Engineer: The target is an HTH lysR-type domain-containing protein from Pseudomonadota, possibly a single domain of it: MASIRIAARVISKGERAFGPGKADLLEHIVAEGSISKAAKAMDMSYSRAWQLVEAMNAAFRKPLVEASTGGRKGGGAVLTRAGEEVLEMFRKMEKRLNEDADAYLAEFEKRLR

The starting nanobody, numbered sequentially along its chain, is: QVQLQESGGGLVQAGGSLRLSCAASGTDFEFLPMGWYRQAPGKERELVAGITFTSITNYADSVKSRFTISRDNAKNTVYLQMNSLKPEDTAVYYCAAREFGGGGTQYWGQGTQVTVSS

Predicted complex (target, then binder):
């Protein structure tokens, strides 16, 4: 059984401001309350997760993630209000794009082995 | 306005199982982070399990491996499967929802009693 999956990237000033990997990281921070734990859940290094957080916070007018009490040593982290809005908007956009793409599924099924 | 209604609580012997359900209405459930909390007599309400938009889950250490949270977006329902129940699991269990972008409002059900006897 075939399916179509679209991966979207938000590009600003020639740079990848947001995308599926960053959205996944934000959602894991919601679940775990910590960048360190979110990285572990994604089988991602802490250093890489921190780089993604820094990139997101630099790319948007307002930071998307902030450290909570406990500091940056893999202590607490939460989404800001901006982070919640961006994540929700992106997930809604992804759903809509994938639903629209499903209109082509029958054509691909005809041609797939 | 989000409304949450729990069901499935009751009395069970230690080592037994229960499944709690929480039906949600008045919202776009698919994009609603959900959770289960519990409050034992004389104690503060504590998070038991949470589940995100795409079914990423988290658990309190005390229930990890014994409890499973899940969601069925077609039925607007979140579940808590509770296995290997212990007397210390006795509490009122509350379903909760947190609406993103709506000022961070958290909604609560009325709660369902779970009593685990020795």
């Amino acid at each position: 059984m075939a399916s179509i999956r679209i991966a979207a990237r938000v590009i600003s000033k020639g740079e990848r401001a947001f995308g599926p990997g960053k959205a996944d990281l934000l959602e894991h921070i919601v679940a775990e309350g910590s960048i360190s734990k979110a990285a572990k859940a994604m089988d991602m290094s802490y250093s890489r997760a921190w780089q993604l957080v820094e990139a997101m916070n630099a790319a948007f007018r307002k930071p998307l993630v902030e450290a909570s009490t406990g500091g940056r040593k893999g202590g607490g982290a939460v989404l800001t209000r901006a982070g919640e809005e961006v994540l929700e908007m992106f997930r809604k956009m992804e759903k809509r794009l994938n639903e629209d793409a499903d209109a082509y599924l029958a054509e691909f099924e005809k041609r797939l082995r | 306005q989000v409304q949450l209604q729990e069901s499935g609580g009751g009395l069970v012997q230690a080592g037994g199982s229960l499944r709690l359900s929480c039906a949600a209405s008045g919202t776009d459930f698919e994009f609603l982070p959900m959770g289960w909390y519990r409050q034992a007599p004389g104690k503060e309400r504590e998070l038991v399990a949470g589940i995100t938009f795409t079914s990423i889950t988290n658990y309190a250490d005390s229930v990890k491996s014994r409890f499973t949270i899940s969601r069925d977006n077609a039925k607007n329902t979140v579940y808590l499967q509770m296995n290997s129940l212990k007397p210390e699991d006795t509490a009122v269990y509350y379903c909760a929802a947190r609406e993103f972008g709506g000022g961070g409002t958290q909604y609560w059900g009325q709660g369902t009693q779970v009593t685990v006897s020795s």

Analyst: Every structure and binding outcome here is a computed prediction, not a measurement.

Engineer: The first trial is F31D. The binder's Phe31, in CDR1, rests against target Arg91, Lys92 and Lys95. Does the mutation disrupt association?

Analyst: Yes, it is predicted to disrupt it severely, and no reliable pose emerges. Aspartate complements those positive charges, but the ring probably matters because it covers the long hydrocarbon stems of their side chains.

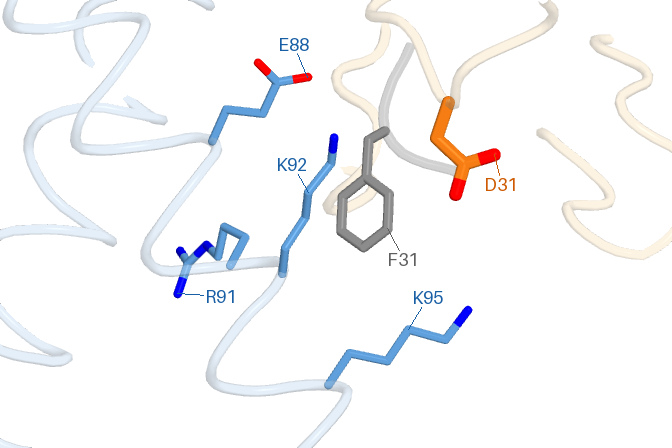
F31D overlaid on the baseline pose by target Arg91, Lys92 and Lys95, with the old side chain gray, the new one orange and target residues blue. Throughout, dashed lines are the polar contacts of just the one model drawn; a bond that most other predictions lack is treated as absent in the text.

Engineer: Gly101, in CDR3, only grazes target Arg81, Glu84 and Glu88. Would G101W be a stronger or a weaker candidate?

Analyst: Much weaker, the prediction suggests. The binder has no dependable placement, perhaps because so large a ring crowds the loop against the target helix.

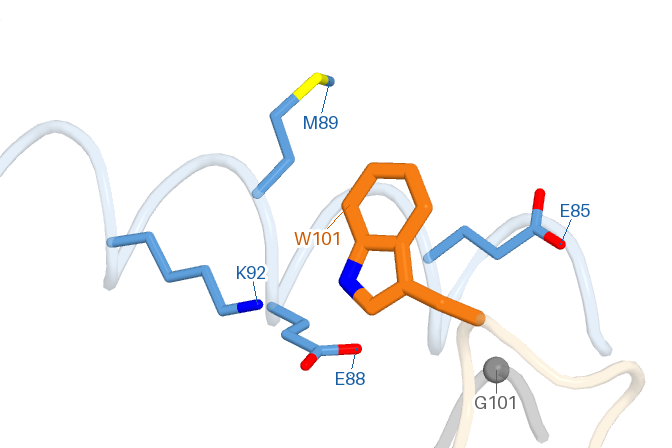
G101W with target Glu85, Glu88, Met89 and Lys92.

Engineer: Thr52, in CDR2, hydrogen-bonds to target Glu27 and packs against it and Ala31. The binder's Arg98 forms a salt bridge with target Glu84. How does T52R+R98K compare with the baseline?

Analyst: It probably underperforms by a wide margin, with no settled pose. Arginine may be too long for threonine's place, or lysine may meet Glu84 less well. The pair leaves that open.

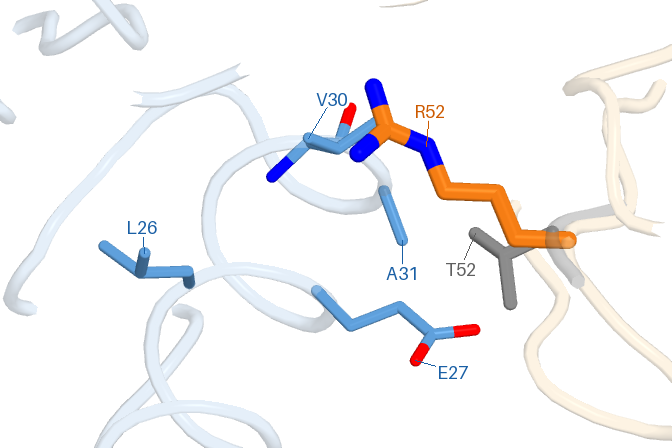
T52R overlaid on the baseline pose near target Leu26, Glu27, Val30 and Ala31.

Engineer: The binder's Asn58 touches target Ala31 and hydrogen-bonds to its backbone, while Phe100 lies against target Val30, Glu84 and Glu88. Is N58F+F100Y likely to be stickier?

Analyst: No, it is predicted to be far less sticky, and its placement is uncertain. Phenylalanine at 58 adds bulk and cannot make that hydrogen bond, a more drastic change than one hydroxyl at 100, though neither is isolated here.

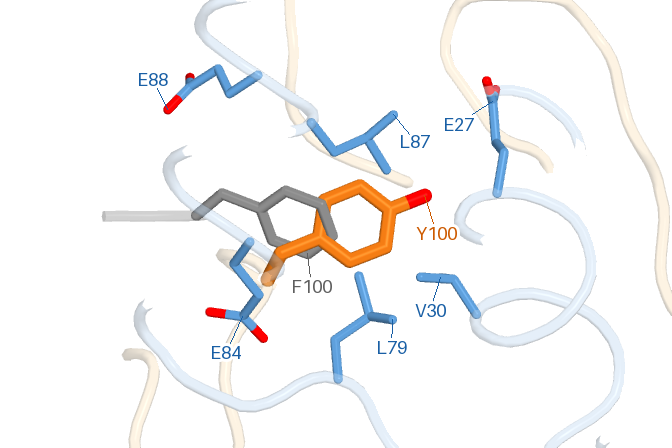
F100Y overlaid on the baseline pose among target Val30, Glu84, Leu87 and Glu88.

Engineer: Back to Gly101 and its faint contacts. What verdict would you give G101S?

Analyst: Favourable; predicted binding goes up, and this becomes the baseline. Ser101 hydrogen-bonds to target Glu88 through both backbone and side chain. A small donor seems to reach the carboxylate without the crowding suspected for tryptophan.

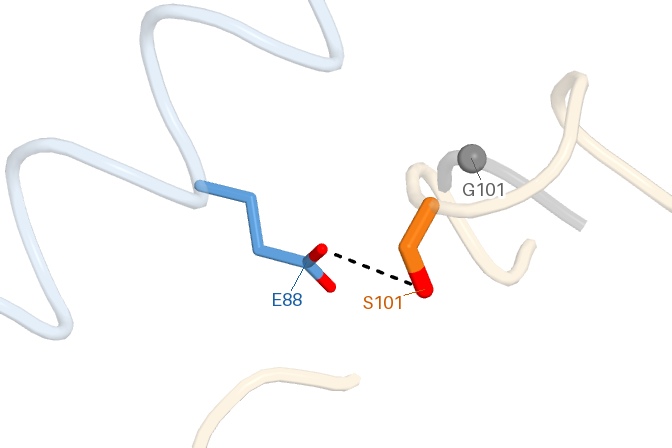
G101S with target Glu88.

Engineer: In CDR2, Phe53 packs against target Leu87, Glu88 and Arg91 and has a backbone hydrogen bond with Glu27. The binder's Ile56 contacts target Glu27 and His28. Would F53L+I56V bind better or worse?

Analyst: Worse than the baseline, by prediction. Leu53 keeps only Leu87 and Arg91, and Val56 only His28. The binder's Thr54 gains contact with Arg91, but its Phe100 leaves target Val30. The smaller side chains probably fill the interface less completely.

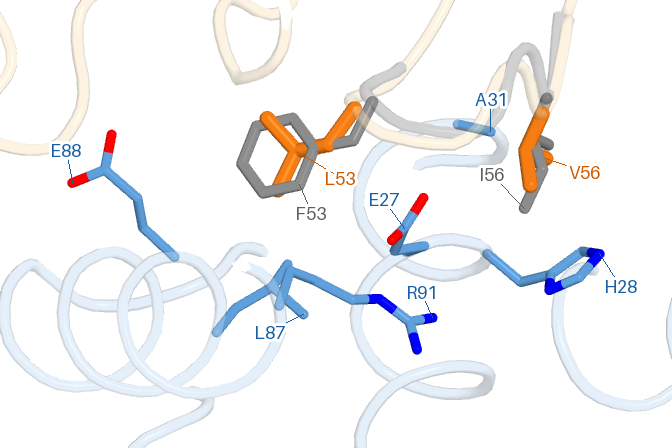
F53L+I56V with target Glu27, His28, Leu87, Glu88 and Arg91.

Engineer: Pro33, in CDR1, has no consistent target contact, and Phe100 still sits against target Val30, Glu84 and Glu88. Does P33I+F100Y disrupt association?

Analyst: No, association is predicted to improve, and both mutations carry forward. Ile33 brushes target Val30, Tyr100 packs on the two glutamates, and the binder's Thr52 loses its packing on Glu27. Those contacts hardly explain the gain. Still, tyrosine can be accommodated at 100, which casts suspicion on N58F in the earlier pair.

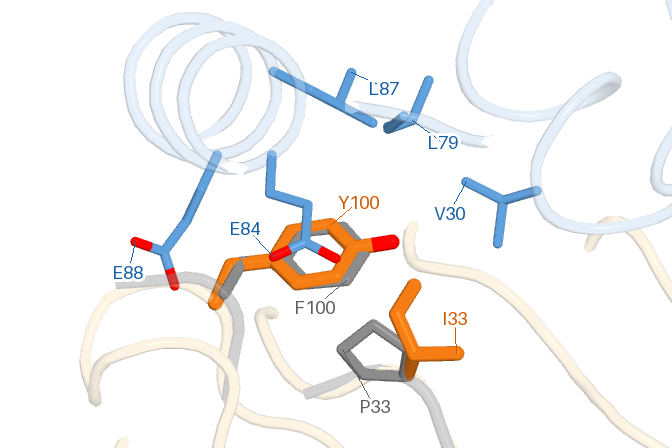
P33I+F100Y with target Val30, Glu84, Leu87 and Glu88.

Engineer: Phe31 covers target Arg91, Lys92 and Lys95, and Thr52 now only skims target Glu27, Val30 and Ala31. Is F31H+T52G a stronger or a weaker candidate?

Analyst: Far weaker, it seems from the model, which puts the binder in a different pose. His31 finds no lasting partner, and Gly52 just grazes target Trp50 and Glu54. A more polar ring at 31, a more flexible CDR2, or both may undo the original fit.

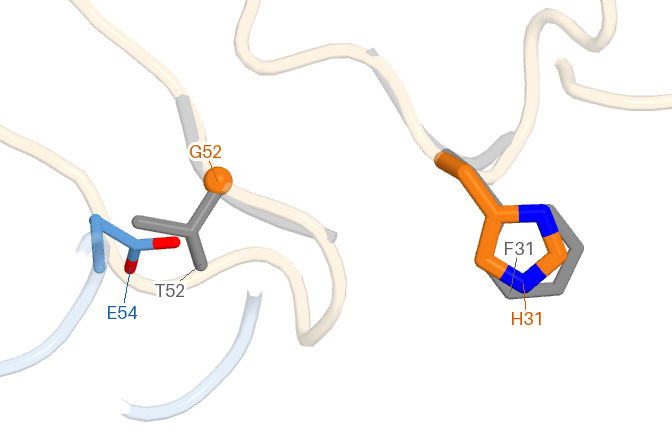
F31H+T52G near target Glu54, with the baseline binder overlaid on the variant's pose.

Engineer: Evaluate F31Y+I33A. It changes that same ring on the target's basic patch, plus the isoleucine that lightly touches target Val30.

Analyst: It probably falls far below the baseline, and no convincing pose is predicted. The added hydroxyl may fit poorly, or alanine may leave a gap beside Val30. Either mutation could be responsible.

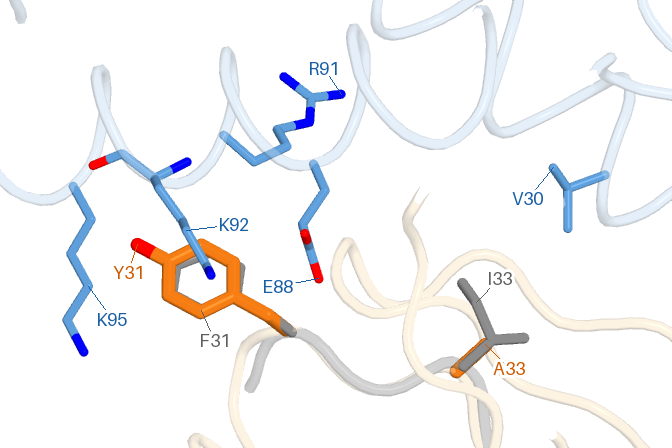
F31Y+I33A overlaid on the baseline pose by target Val30, Arg91, Lys92 and Lys95.

Engineer: The binder's Glu30 packs against target Lys95 and forms a salt bridge with it, while Tyr100 lies on target Glu84 and Glu88. Is E30K+Y100A likely to be stickier?

Analyst: No, it is expected to be much less sticky, with no trustworthy placement. Lysine would face a like charge and alanine removes the ring's packing surface, so both plausibly cost something.

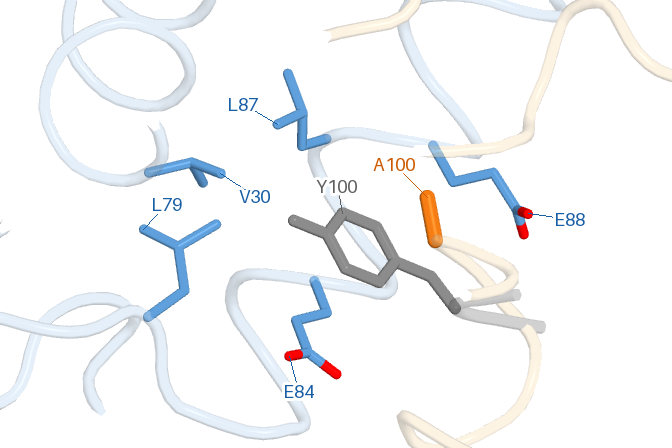
Y100A overlaid on the baseline pose near target Val30, Glu84, Leu87 and Glu88.

Engineer: Phe53 currently touches target Glu27, Leu87, Glu88 and Arg91. What is the verdict on F53L alone?

Analyst: Strongly unfavourable; predicted binding drops and the pose becomes uncertain. The ring spans two target helices, and leucine is probably too small to do the same. Why the loss exceeds that of F53L+I56V is unclear, though the baseline has changed since then.

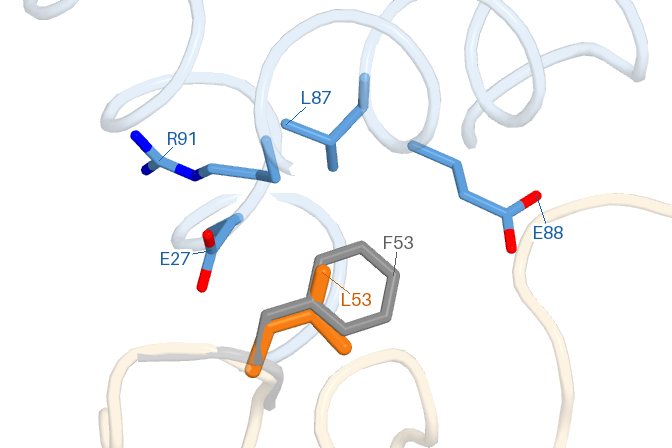
F53L with target Glu27, Leu87, Glu88 and Arg91.

Engineer: The binder's Glu30 pairs with target Lys95. Its Arg98 pairs with target Glu84 but also sits close to the positive Arg81. Would E30D+R98Y bind better or worse?

Analyst: Better, as modelled, so this is the new baseline. Asp30 keeps the salt bridge, and Tyr98 both packs against Glu84 and hydrogen-bonds to it, although Ser101 loses its backbone bond to target Glu88. Relieving repulsion from Arg81 is a plausible reason, but the credit belongs to the pair.

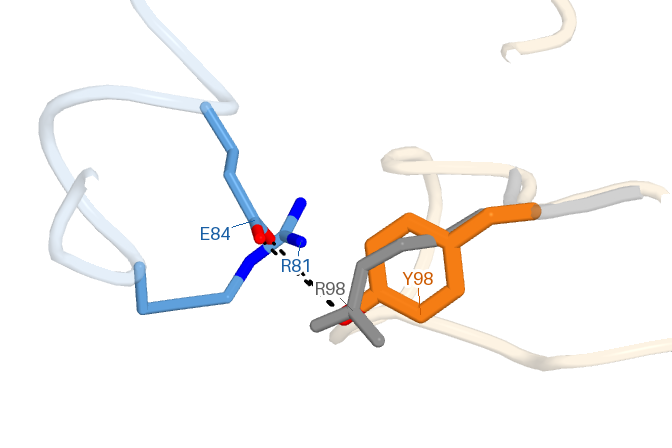
R98Y with target Arg81 and Glu84.

Engineer: Phe53 spans target Glu27, Leu87, Glu88 and Arg91, and Tyr100 covers target Glu84 and Glu88. Does F53Y+Y100N disrupt association?

Analyst: Yes, the predicted disruption is large, leaving no well-defined pose. A hydroxyl at 53 might be hard to bury near Leu87, and asparagine at 100 lacks a ring's broad face. Their effects cannot be separated.

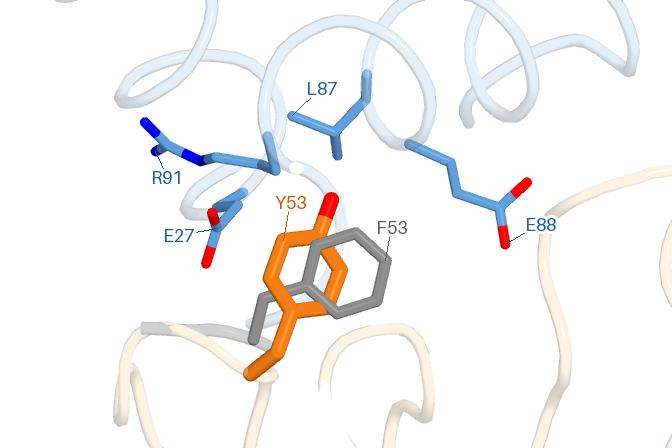
F53Y overlaid on the baseline pose among target Glu27, Leu87, Glu88 and Arg91.

Engineer: Thr54 hydrogen-bonds to target Glu27 through backbone and side chain, and packs against it and Arg91. Ser101 hydrogen-bonds to target Glu88. Is T54I+S101L a stronger or a weaker candidate?

Analyst: Much weaker, going by the prediction. Ile54 retains the backbone bond and packing with Glu27 but loses Arg91. Leu101 packs against target Glu85, Glu88 and Lys92, with a backbone bond to Glu88. Both hydroxyl bonds are gone, and extra greasy contact apparently cannot replace them.

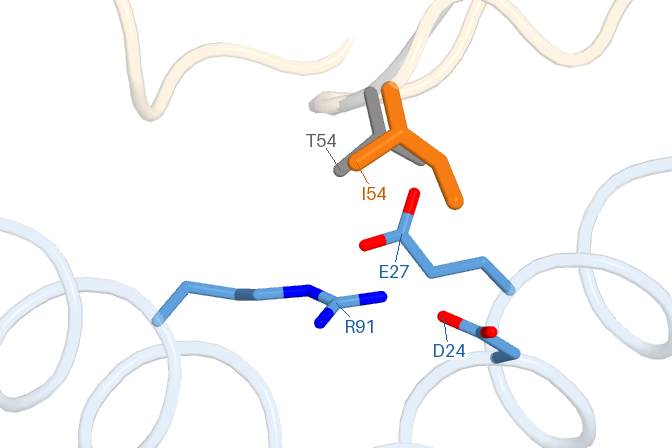
T54I with target Asp24, Glu27 and Arg91.

Engineer: Asn58 rests on target Ala31, and Tyr98 packs and hydrogen-bonds with target Glu84. How does N58M+Y98R measure up?

Analyst: It probably trails the baseline badly, and the model cannot place it reliably. Arginine may restore the repulsion from target Arg81, but earlier designs held a pose with it. That suggests the longer methionine contributes too.

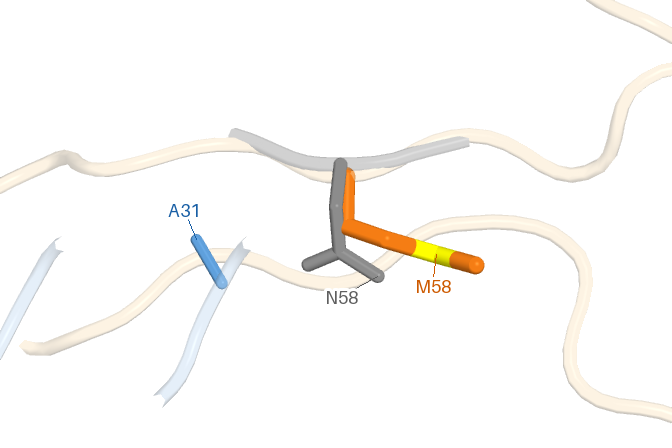
N58M overlaid on the baseline pose beside target Ala31.

Engineer: Is Y100F likely to make the binder stickier? The tyrosine lies against target Glu84 and Glu88.

Analyst: No, predicted binding is about unchanged, and Tyr100 stays. Phe100 keeps both glutamates and adds target Leu87. Meanwhile the binder's Phe53 gives up Leu87 and Glu88 and gains a backbone bond to target Glu27. The ring seems to matter more than its hydroxyl, hinting that P33I drove the earlier paired gain.

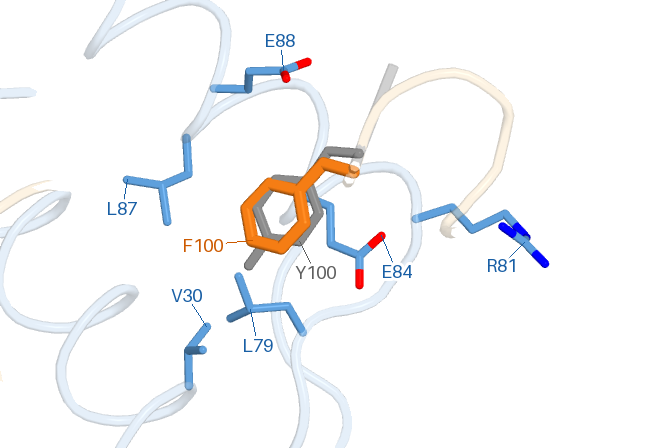
Y100F with target Val30, Glu84, Leu87 and Glu88.

Engineer: Gly103, in CDR3, makes only glancing contact with target Arg81. What verdict does G103D get?

Analyst: Very unfavourable; computed binding falls sharply. Asp103 still only grazes Arg81, with no salt bridge, so the contacts don't explain it. The loop may need glycine's flexibility, or the charge may be unwelcome near the target's glutamates.

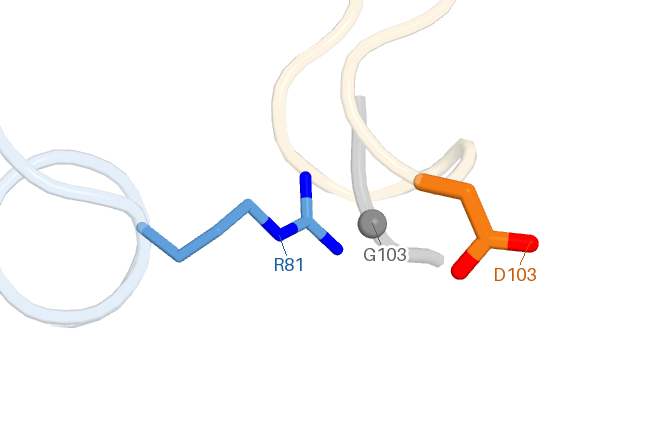
G103D with target Arg81.

Engineer: Which design comes out best overall?

Analyst: The one carrying E30D+P33I+R98Y+F100Y+G101S. It is predicted to bind far better than the start, with moderate confidence in its interface. Its sequence is: QVQLQESGGGLVQAGGSLRLSCAASGTDFDFLIMGWYRQAPGKERELVAGITFTSITNYADSVKSRFTISRDNAKNTVYLQMNSLKPEDTAVYYCAAYEYSGGGTQYWGQGTQVTVSS

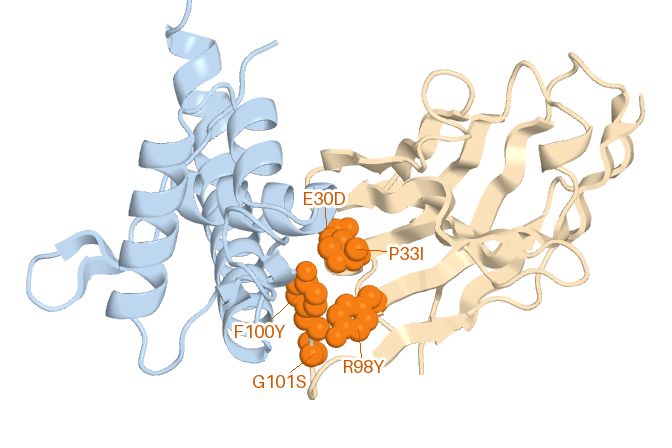
The final complex, with the target pale blue, the binder pale orange and side chains that differ from the start as orange spheres.

Engineer: So what does this target want from a binder?

Analyst: The predictions favour aromatic rings lying across its helices, with polar contacts around them. In CDR1, that means Phe31 on target Arg91, Lys92 and Lys95, with the binder's Asp28 and Asp30 pairing with Lys95, and isoleucine at 33.

In CDR2, they favour Phe53 reaching target Leu87 and Arg91, and threonines at 52 and 54 hydrogen-bonding to target Glu27. Ile56 covers target Glu27 and His28, and a compact Asn58 meets target Ala31.

In CDR3, they favour a neutral tyrosine at 98 against target Glu84, either tyrosine or phenylalanine at 100, a small donor at 101 for target Glu88, and glycine at 103.

The clearest things to avoid are aspartate at 31 or 103, leucine at 53 and tryptophan at 101. Less certainly, since the evidence comes from pairs, the predictions disfavour a positive charge at 30, bulk at 52 or 58, loss of the ring at 100, and hydrophobic replacements for the hydroxyls that face the target's glutamates.